Interviewer: The target is the Co-chaperone DjlA N-terminal domain-containing protein from Hyphomicrobiales.

Target sequence: MDEAKANAREHFFAAIRTLAASSDSIQTRLINATESILQVTINEFEGDRELKIRFARILDLLAVDQDDLERTAVETAAHMTDFEAVKVADLICDFFIDLH

Starting minibinder: MTLEERAEQARREFVRAVRAGDEEASVNAFIEYYLTVRQIMREAGLGVPPLSAEEILALFDSLVAYALQ

Co-folded model of the target and the binder:
Amino acid sequence: MDEAKANAREHFFAAIRTLAASSDSIQTRLINATESILQVTINEFEGDRELKIRFARILDLLAVDQDDLERTAVETAAHMTDFEAVKVADLICDFFIDLH
Amino acid sequence: MTLEERAEQARREFVRAVRAGDEEASVNAFIEYYLTVRQIMREAGLGVPPLSAEEILALFDSLVAYALQ
């Protein structure tokens, strides 16, 4: 298992646990999971252009502003349809699987 | 730094990195540029369609070609 990605695996696991272990709406679960995802930086994927772009895509879908993380994630997720939120949650899970 | 200044800084770094053959730097700069420009678009009230990873990679490749002109 690649030690360089250990921080990313830890925080994406926490994000997945947040997505799976709550009776809140999927939008609310995504908002809460974003906090864990934001503990991961692009530099953790040096040497892997595909993983960097997939991580950037997740940040883009969450519309995360690194300068105002809480406000941006709340506004974005709150306006997602259930379908959109489920697709983002699915991408988070797929990304986590590929961190191994 | 404003979003516009961040985008311009990232664009300049991207061009520098592409021309220097520095792939890691070019990918990092592209990602910063990509995310920053889309945030600018969102704040301006413009449509910001979601892109697949394949579409983002294609954009990266197109911008590399453009930087090398």
């Amino acid at each position: 298992m690649d030690e360089a990605k250990a921080n990313a695996r830890e925080h994406f696991f926490a994000a997945i646990r947040t997505l799976a272990a709550s009776s809140d709406s999927i939008q609310t679960r995504l908002i809460n999971a974003t906090e864990s995802i934001l503990q991961v930086t692009i530099n953790e994927f040096e040497g892997d252009r595909e993983l960097k772009i997939r991580f950037a895509r997740i940040l883009d879908l969450l519309a995360v502003d690194q300068d105002d993380l809480e406000r941006t994630a709340v506004e974005t997720a709150a306006h997602m349809t259930d379908f959109e939120a489920v697709k983002v949650a699915d991408l988070i899970c797929d990304f986590f699987i590929d961190l191994h | 730094m404003t979003l516009e200044e961040r985008a311009e800084q990232a664009r300049r770094e991207f061009v520098r990195a592409v021309r220097a053959g520095d792939e890691e730097a070019s990918v990092n700069a592209f990602i910063e540029y990509y995310l920053t420009v889309r945030q600018i678009m969102r704040e301006a009230g413009l449509g910001v369609p979601p892109l697949s990873a394949e579409e983002i990679l294609a954009l990266f490749d197109s911008l590399v070609a453009y930087a090398l002109q």

All structures and binding outcomes here are computer predictions, not measurements.

Claim: editing the binder's Arg38 to Lys and Ala53 to Met improves binding. Agree or disagree?

Designer: Disagree; it is predicted to bind worse, so the starting design remains the template. Lys38 keeps the salt bridge to target Asp60, and Met53 rests against target Ile53, Arg54 and Arg57, which alanine only grazes. However, binder Leu57 loses its packing, which may outweigh that gain.

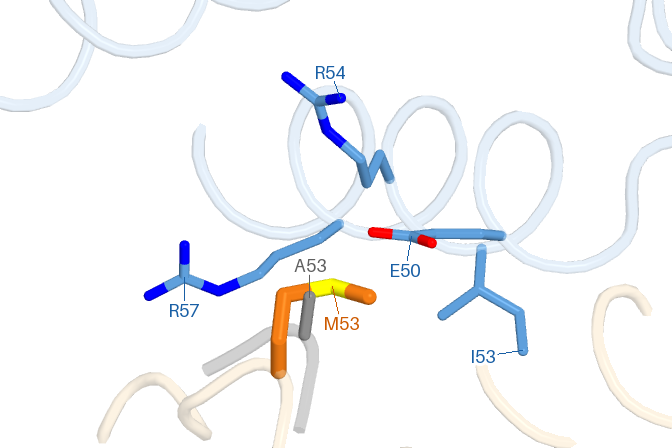
Ala53 to Met near target Glu50, Ile53, Arg54 and Arg57, with the old side chain gray, the new orange and target residues blue. Throughout, dashed lines are the polar contacts of just the one model drawn; only those that persist from model to model count as bonds in the text.

Interviewer: Would Glu24 to Gln with Arg42 to Ala tighten or loosen the binder's grip?

Designer: Loosen it greatly, the model predicts. In the template, Glu24 pairs with target Lys52 and Arg42 with target Asp60. The variant has no reliable placement, plausibly because both charges are gone.

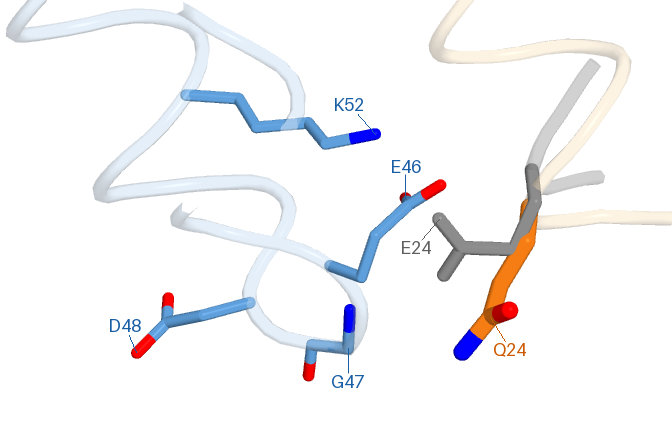
Glu24 to Gln near target Glu46, Gly47 and Lys52.

Interviewer: Tell me whether the binder gains or loses affinity with Phe60 to Leu and Ala67 to Val.

Designer: It gains predicted affinity and becomes the template. In helix 3, Phe60 lies against target Arg49, whereas leucine only brushes it. Position 67 makes no lasting contact, and binder Tyr34 loses its hydrogen bond to target Asp60, so the contacts leave the gain unexplained.

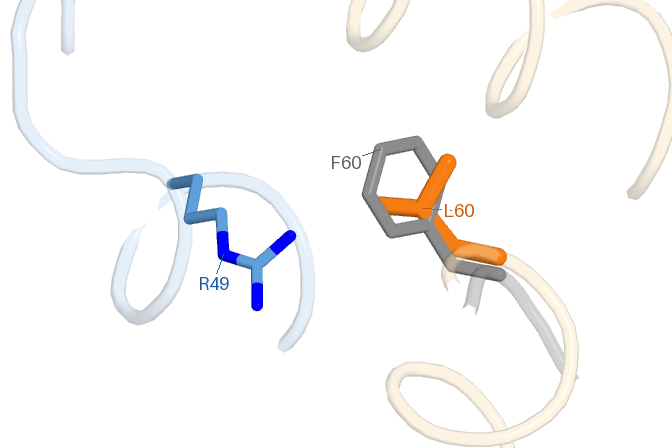
Phe60 to Leu beside target Arg49.

Interviewer: Gain, loss or no change from binder Ile56 to Tyr and Leu57 to Phe?

Designer: A large predicted loss. Both rings keep the old contacts, while Tyr56 adds a hydrogen bond to target Asp60 and Phe57 reaches target Glu50. But binder Tyr34 stops packing against that aspartate, suggesting the extra bulk disturbs the fit.

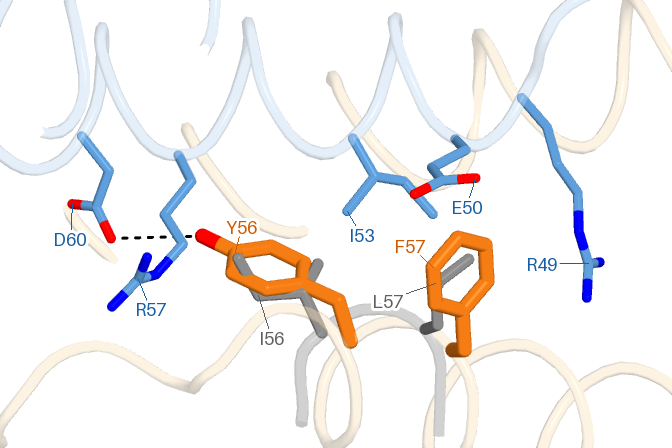
Ile56 to Tyr and Leu57 to Phe near target Arg49, Ile53, Arg57 and Asp60.

Interviewer: Does Ile31 to Gln with Gln39 to Glu reduce the binder's affinity?

Designer: Yes, computed affinity falls sharply, and no convincing complex emerges. Ile31, on helix 2, nestles among target Ile42, Lys52, Ile53 and Ala56, while Gln39 is peripheral. A polar amide in that greasy patch is the likelier culprit, though neither edit appears alone.

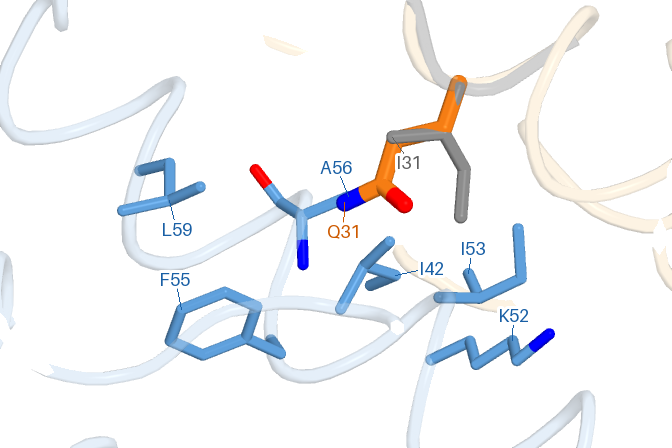
Ile31 to Gln, overlaid on the template's pose, near target Ile42, Lys52, Ile53 and Ala56.

Interviewer: Assess whether the binder is likely to gain or lose affinity with Tyr33 to Leu and Ala65 to Pro.

Designer: It is predicted to gain, and both edits join the template. Neither position steadily touches the target before or after, so any effect may come through the binder's own shape.

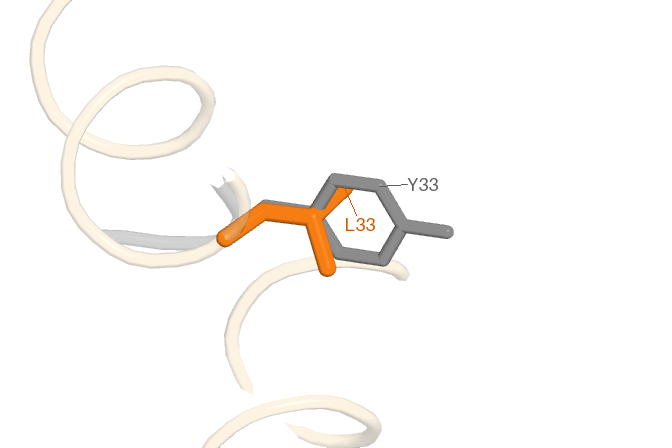
Tyr33 to Leu, with no target residue close enough to draw.

Interviewer: Claim: Leu35 to Met with Leu51 to Met makes a better binder. Agree or disagree?

Designer: Disagree; modelled binding is worse. Met35 keeps target Leu59 and Asp60 and adds Ala56, and loop residue 51 retains its backbone hydrogen bond to target Arg57. The cost may lie elsewhere: binder Val27 leaves target Lys52, and binder Glu43 loses its salt bridge to target Arg71.

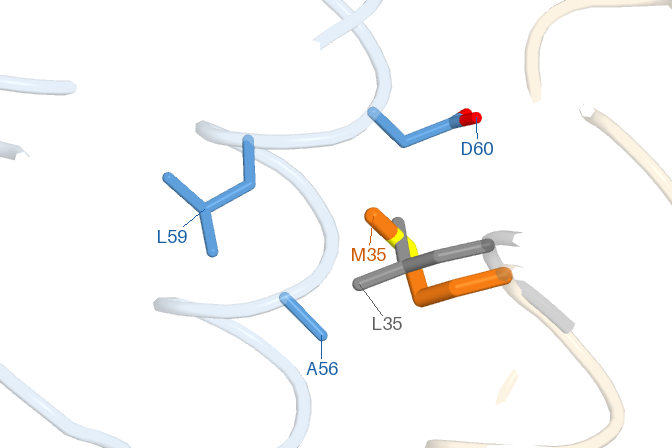
Leu35 to Met near target Ala56, Leu59 and Asp60.

Interviewer: Would Leu35 to Gly with Glu43 to Leu tighten or loosen the binder's grip?

Designer: Loosen it considerably, by prediction. Glycine gives up the packing against target Leu59 and Asp60 and may destabilize helix 2, while Leu43 cannot form a salt bridge with target Arg71.

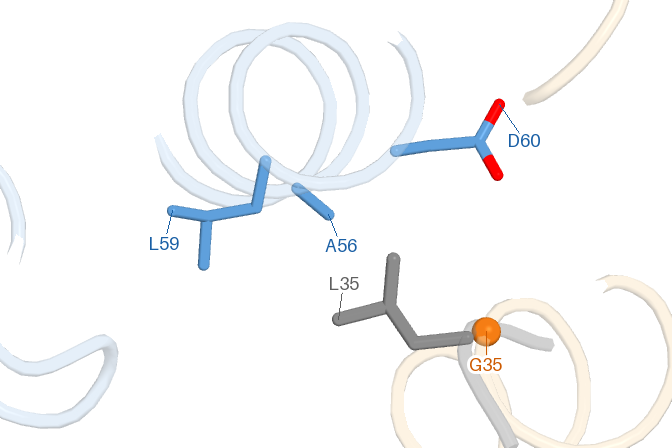
Leu35 to Gly near target Ala56, Leu59 and Asp60.

Interviewer: Tell me whether the binder gains or loses affinity with Glu23 to Trp and Ile56 to Met.

Designer: Neither; predicted affinity is about the same, so the template stays. Glu23 only skims target Arg49, and tryptophan finds no steady partner. Flexible, nonpolar Met56 preserves the packing against target Ile53 and Arg57. Binder Glu43 loses its salt bridge here too, so that pairing may be dispensable.

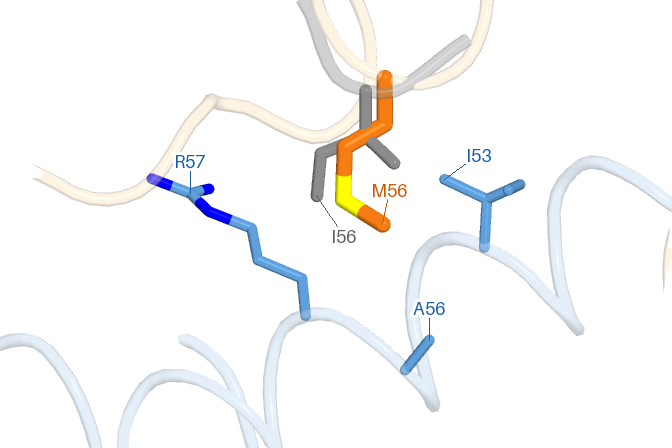
Ile56 to Met near target Ile53, Ala56 and Arg57.

Interviewer: Gain, loss or no change from binder Glu24 to Trp and Leu57 to Gln?

Designer: A steep computed loss. Trp24 leans on target Gly47 but forfeits glutamate's hydrogen bond to that backbone and its salt bridge to target Lys52. Gln57 still meets target Arg49 and Ile53, though it is more polar. Binder Phe30 and Ile31 also lose target Ile53, suggesting a loosened hydrophobic center.

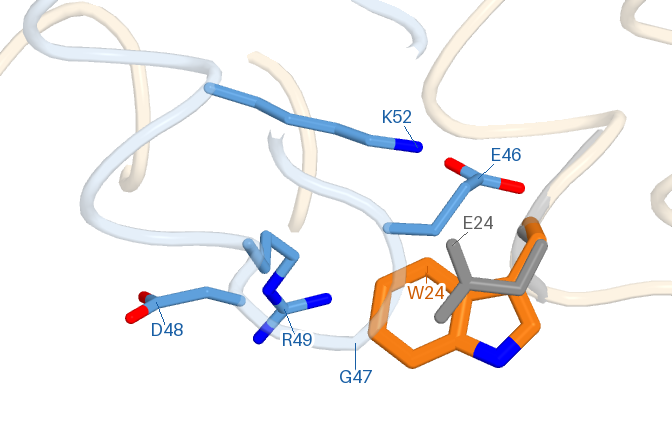
Glu24 to Trp near target Glu46, Gly47 and Lys52.

Interviewer: Does Arg6 to Gln with Leu35 to Ile reduce the binder's affinity?

Designer: Yes, predicted affinity decreases. Arg6, on helix 1, forms salt bridges with target Asp65 and Asp67, which neutral glutamine cannot replace. Ile35 keeps target Leu59 but trades Asp60 for Ala56. Either edit could be responsible.

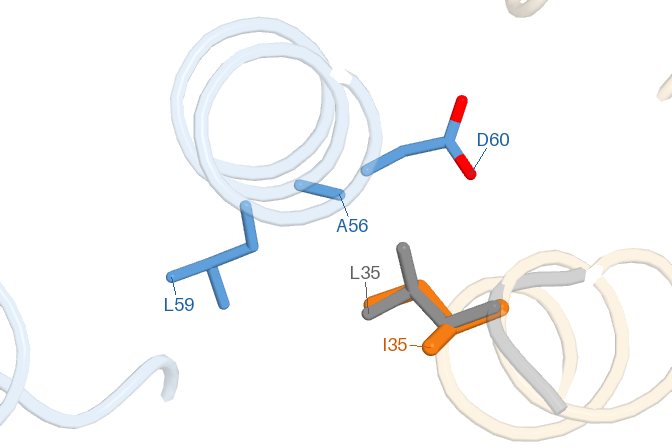
Leu35 to Ile near target Ala56, Leu59 and Asp60.

Interviewer: Assess whether the binder is likely to gain or lose affinity with Ile56 to Trp and Leu60 to Val.

Designer: It is expected to lose heavily, and its placement becomes uncertain. Ile56 fits against target Ile53 and Arg57, while Leu60 hardly reaches target Arg49. As in the tyrosine round, a ring at 56 may be too bulky, though valine could contribute.

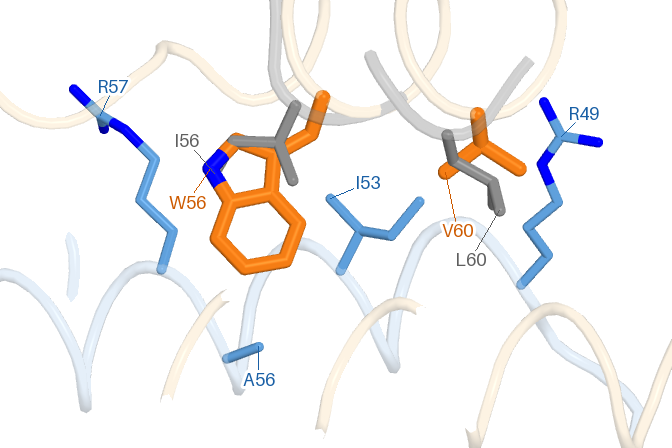
Ile56 to Trp and Leu60 to Val near target Arg49, Ile53 and Arg57.

Interviewer: Claim: Met41 to Glu with Val48 to Ile makes a better binder. Agree or disagree?

Designer: Agree, it is predicted to bind better and becomes the template. Neither position has a steady target contact before or after. Binder Pro50, in the same loop as Ile48, now meets target Leu61, but that also happens in rounds without improvement, so the cause is unclear.

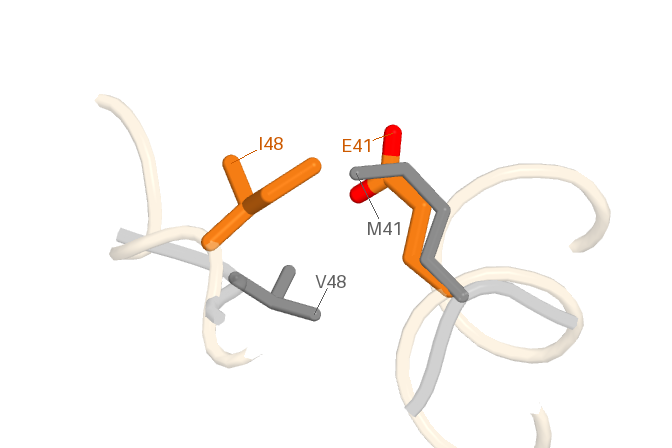
Met41 to Glu and Val48 to Ile, with no target residue close enough to draw.

Interviewer: Would Leu3 to Ile with Asp61 to Glu tighten or loosen the binder's grip?

Designer: Loosen it, in the model. Leu3 rests on target Arg71, whereas isoleucine merely grazes target Gln66 and Asp67. Binder Arg6 gains a hydrogen bond to the Gln66 backbone but loses its salt bridge to target Asp65. Glu61 preserves the pairing with target Arg49, so the rearranged helix 1 contacts may matter more.

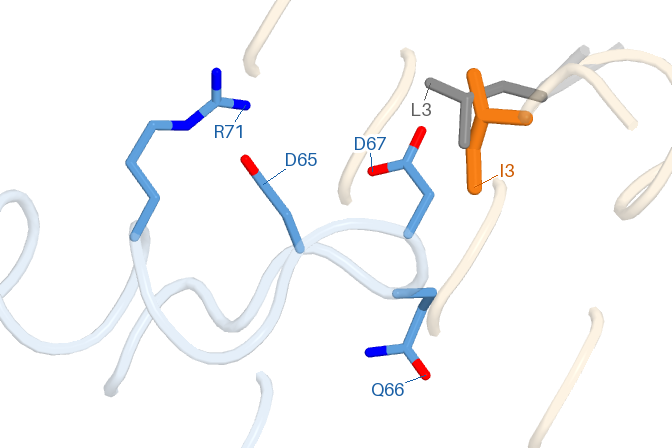
Leu3 to Ile near target Asp65, Gln66, Asp67 and Arg71.

Interviewer: Tell me whether the binder gains or loses affinity with Phe30 to Arg and Arg42 to Met.

Designer: It loses much predicted affinity, with no dependable binding arrangement. Arginine puts a charge where Phe30 covers target Ile53, and methionine removes the charge that pairs with target Asp60. Both plausibly hurt.

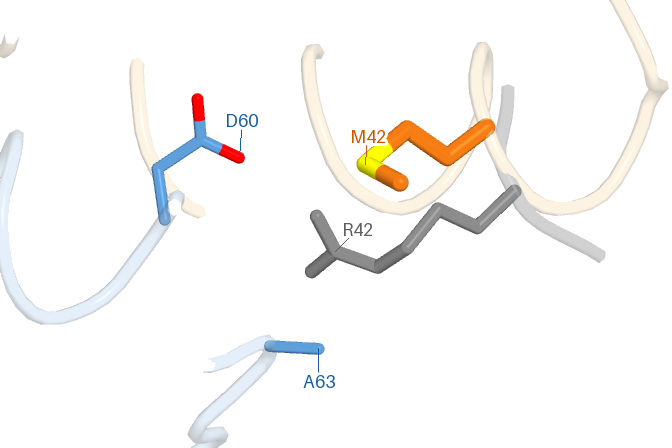
Arg42 to Met, overlaid on the template's pose, near target Asp60 and Ala63.

Interviewer: Gain, loss or no change from binder Asn28 to Ala and Ala53 to Trp?

Designer: A large modelled loss. Ala28 cannot make asparagine's hydrogen bonds to target Asn43 and Lys52. Trp53 replaces glancing contacts with packing against target Glu50, Arg54 and Arg57, but binder Leu3 loses target Arg71 and binder Val27 loses target Lys52. The added surface apparently fails to compensate.

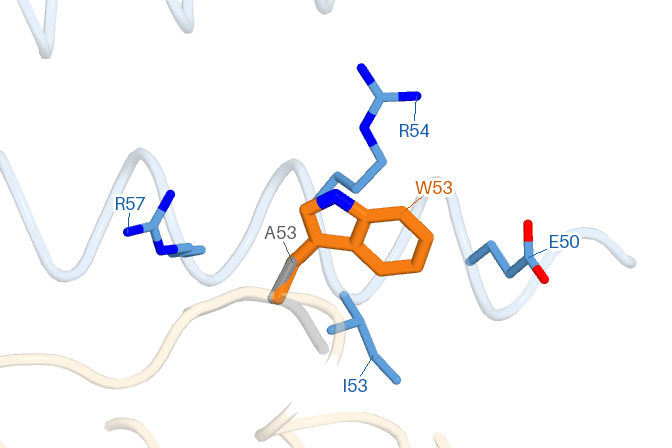
Ala53 to Trp near target Glu50, Ile53, Arg54 and Arg57.

Interviewer: Which design is best overall?

Designer: The template carrying Tyr33 to Leu, Met41 to Glu, Val48 to Ile, Phe60 to Leu, Ala65 to Pro and Ala67 to Val. It is predicted to bind far better than the start, with a confidently modelled interface.

Final sequence: MTLEERAEQARREFVRAVRAGDEEASVNAFIELYLTVRQIEREAGLGIPPLSAEEILALLDSLVPYVLQ

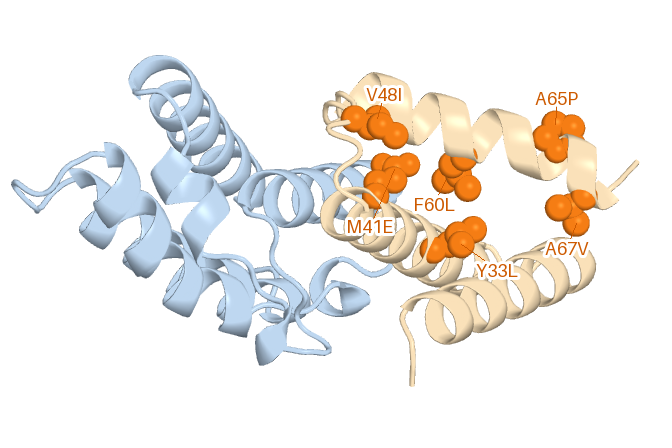
The final complex, with the target pale blue, the binder pale orange and side chains that differ from the start as orange spheres.

Interviewer: What does this target want from a binder?

Designer: The predictions favor a nonpolar center, with binder Phe30, Ile31, Leu35, Ile56 and Leu57 covering the surface around target Ile53, Ala56 and Leu59. Polar partners surround it: binder Glu24 and Asn28 for target Lys52, binder Tyr34, Arg38 and Arg42 for target Asp60, binder Arg6 for target Asp65 and Asp67, and an acid at binder position 61 for target Arg49.

Because the edits come in pairs, individual effects remain inferences. Still, the predictions disfavor polar residues in the center, removing the charges or hydrogen bonds at binder positions 6, 24, 28 and 42, and placing bulk at 53 or rings at 56. They favor keeping those contacts, including leucine at 35, while varying positions at or beyond the edge of the interface.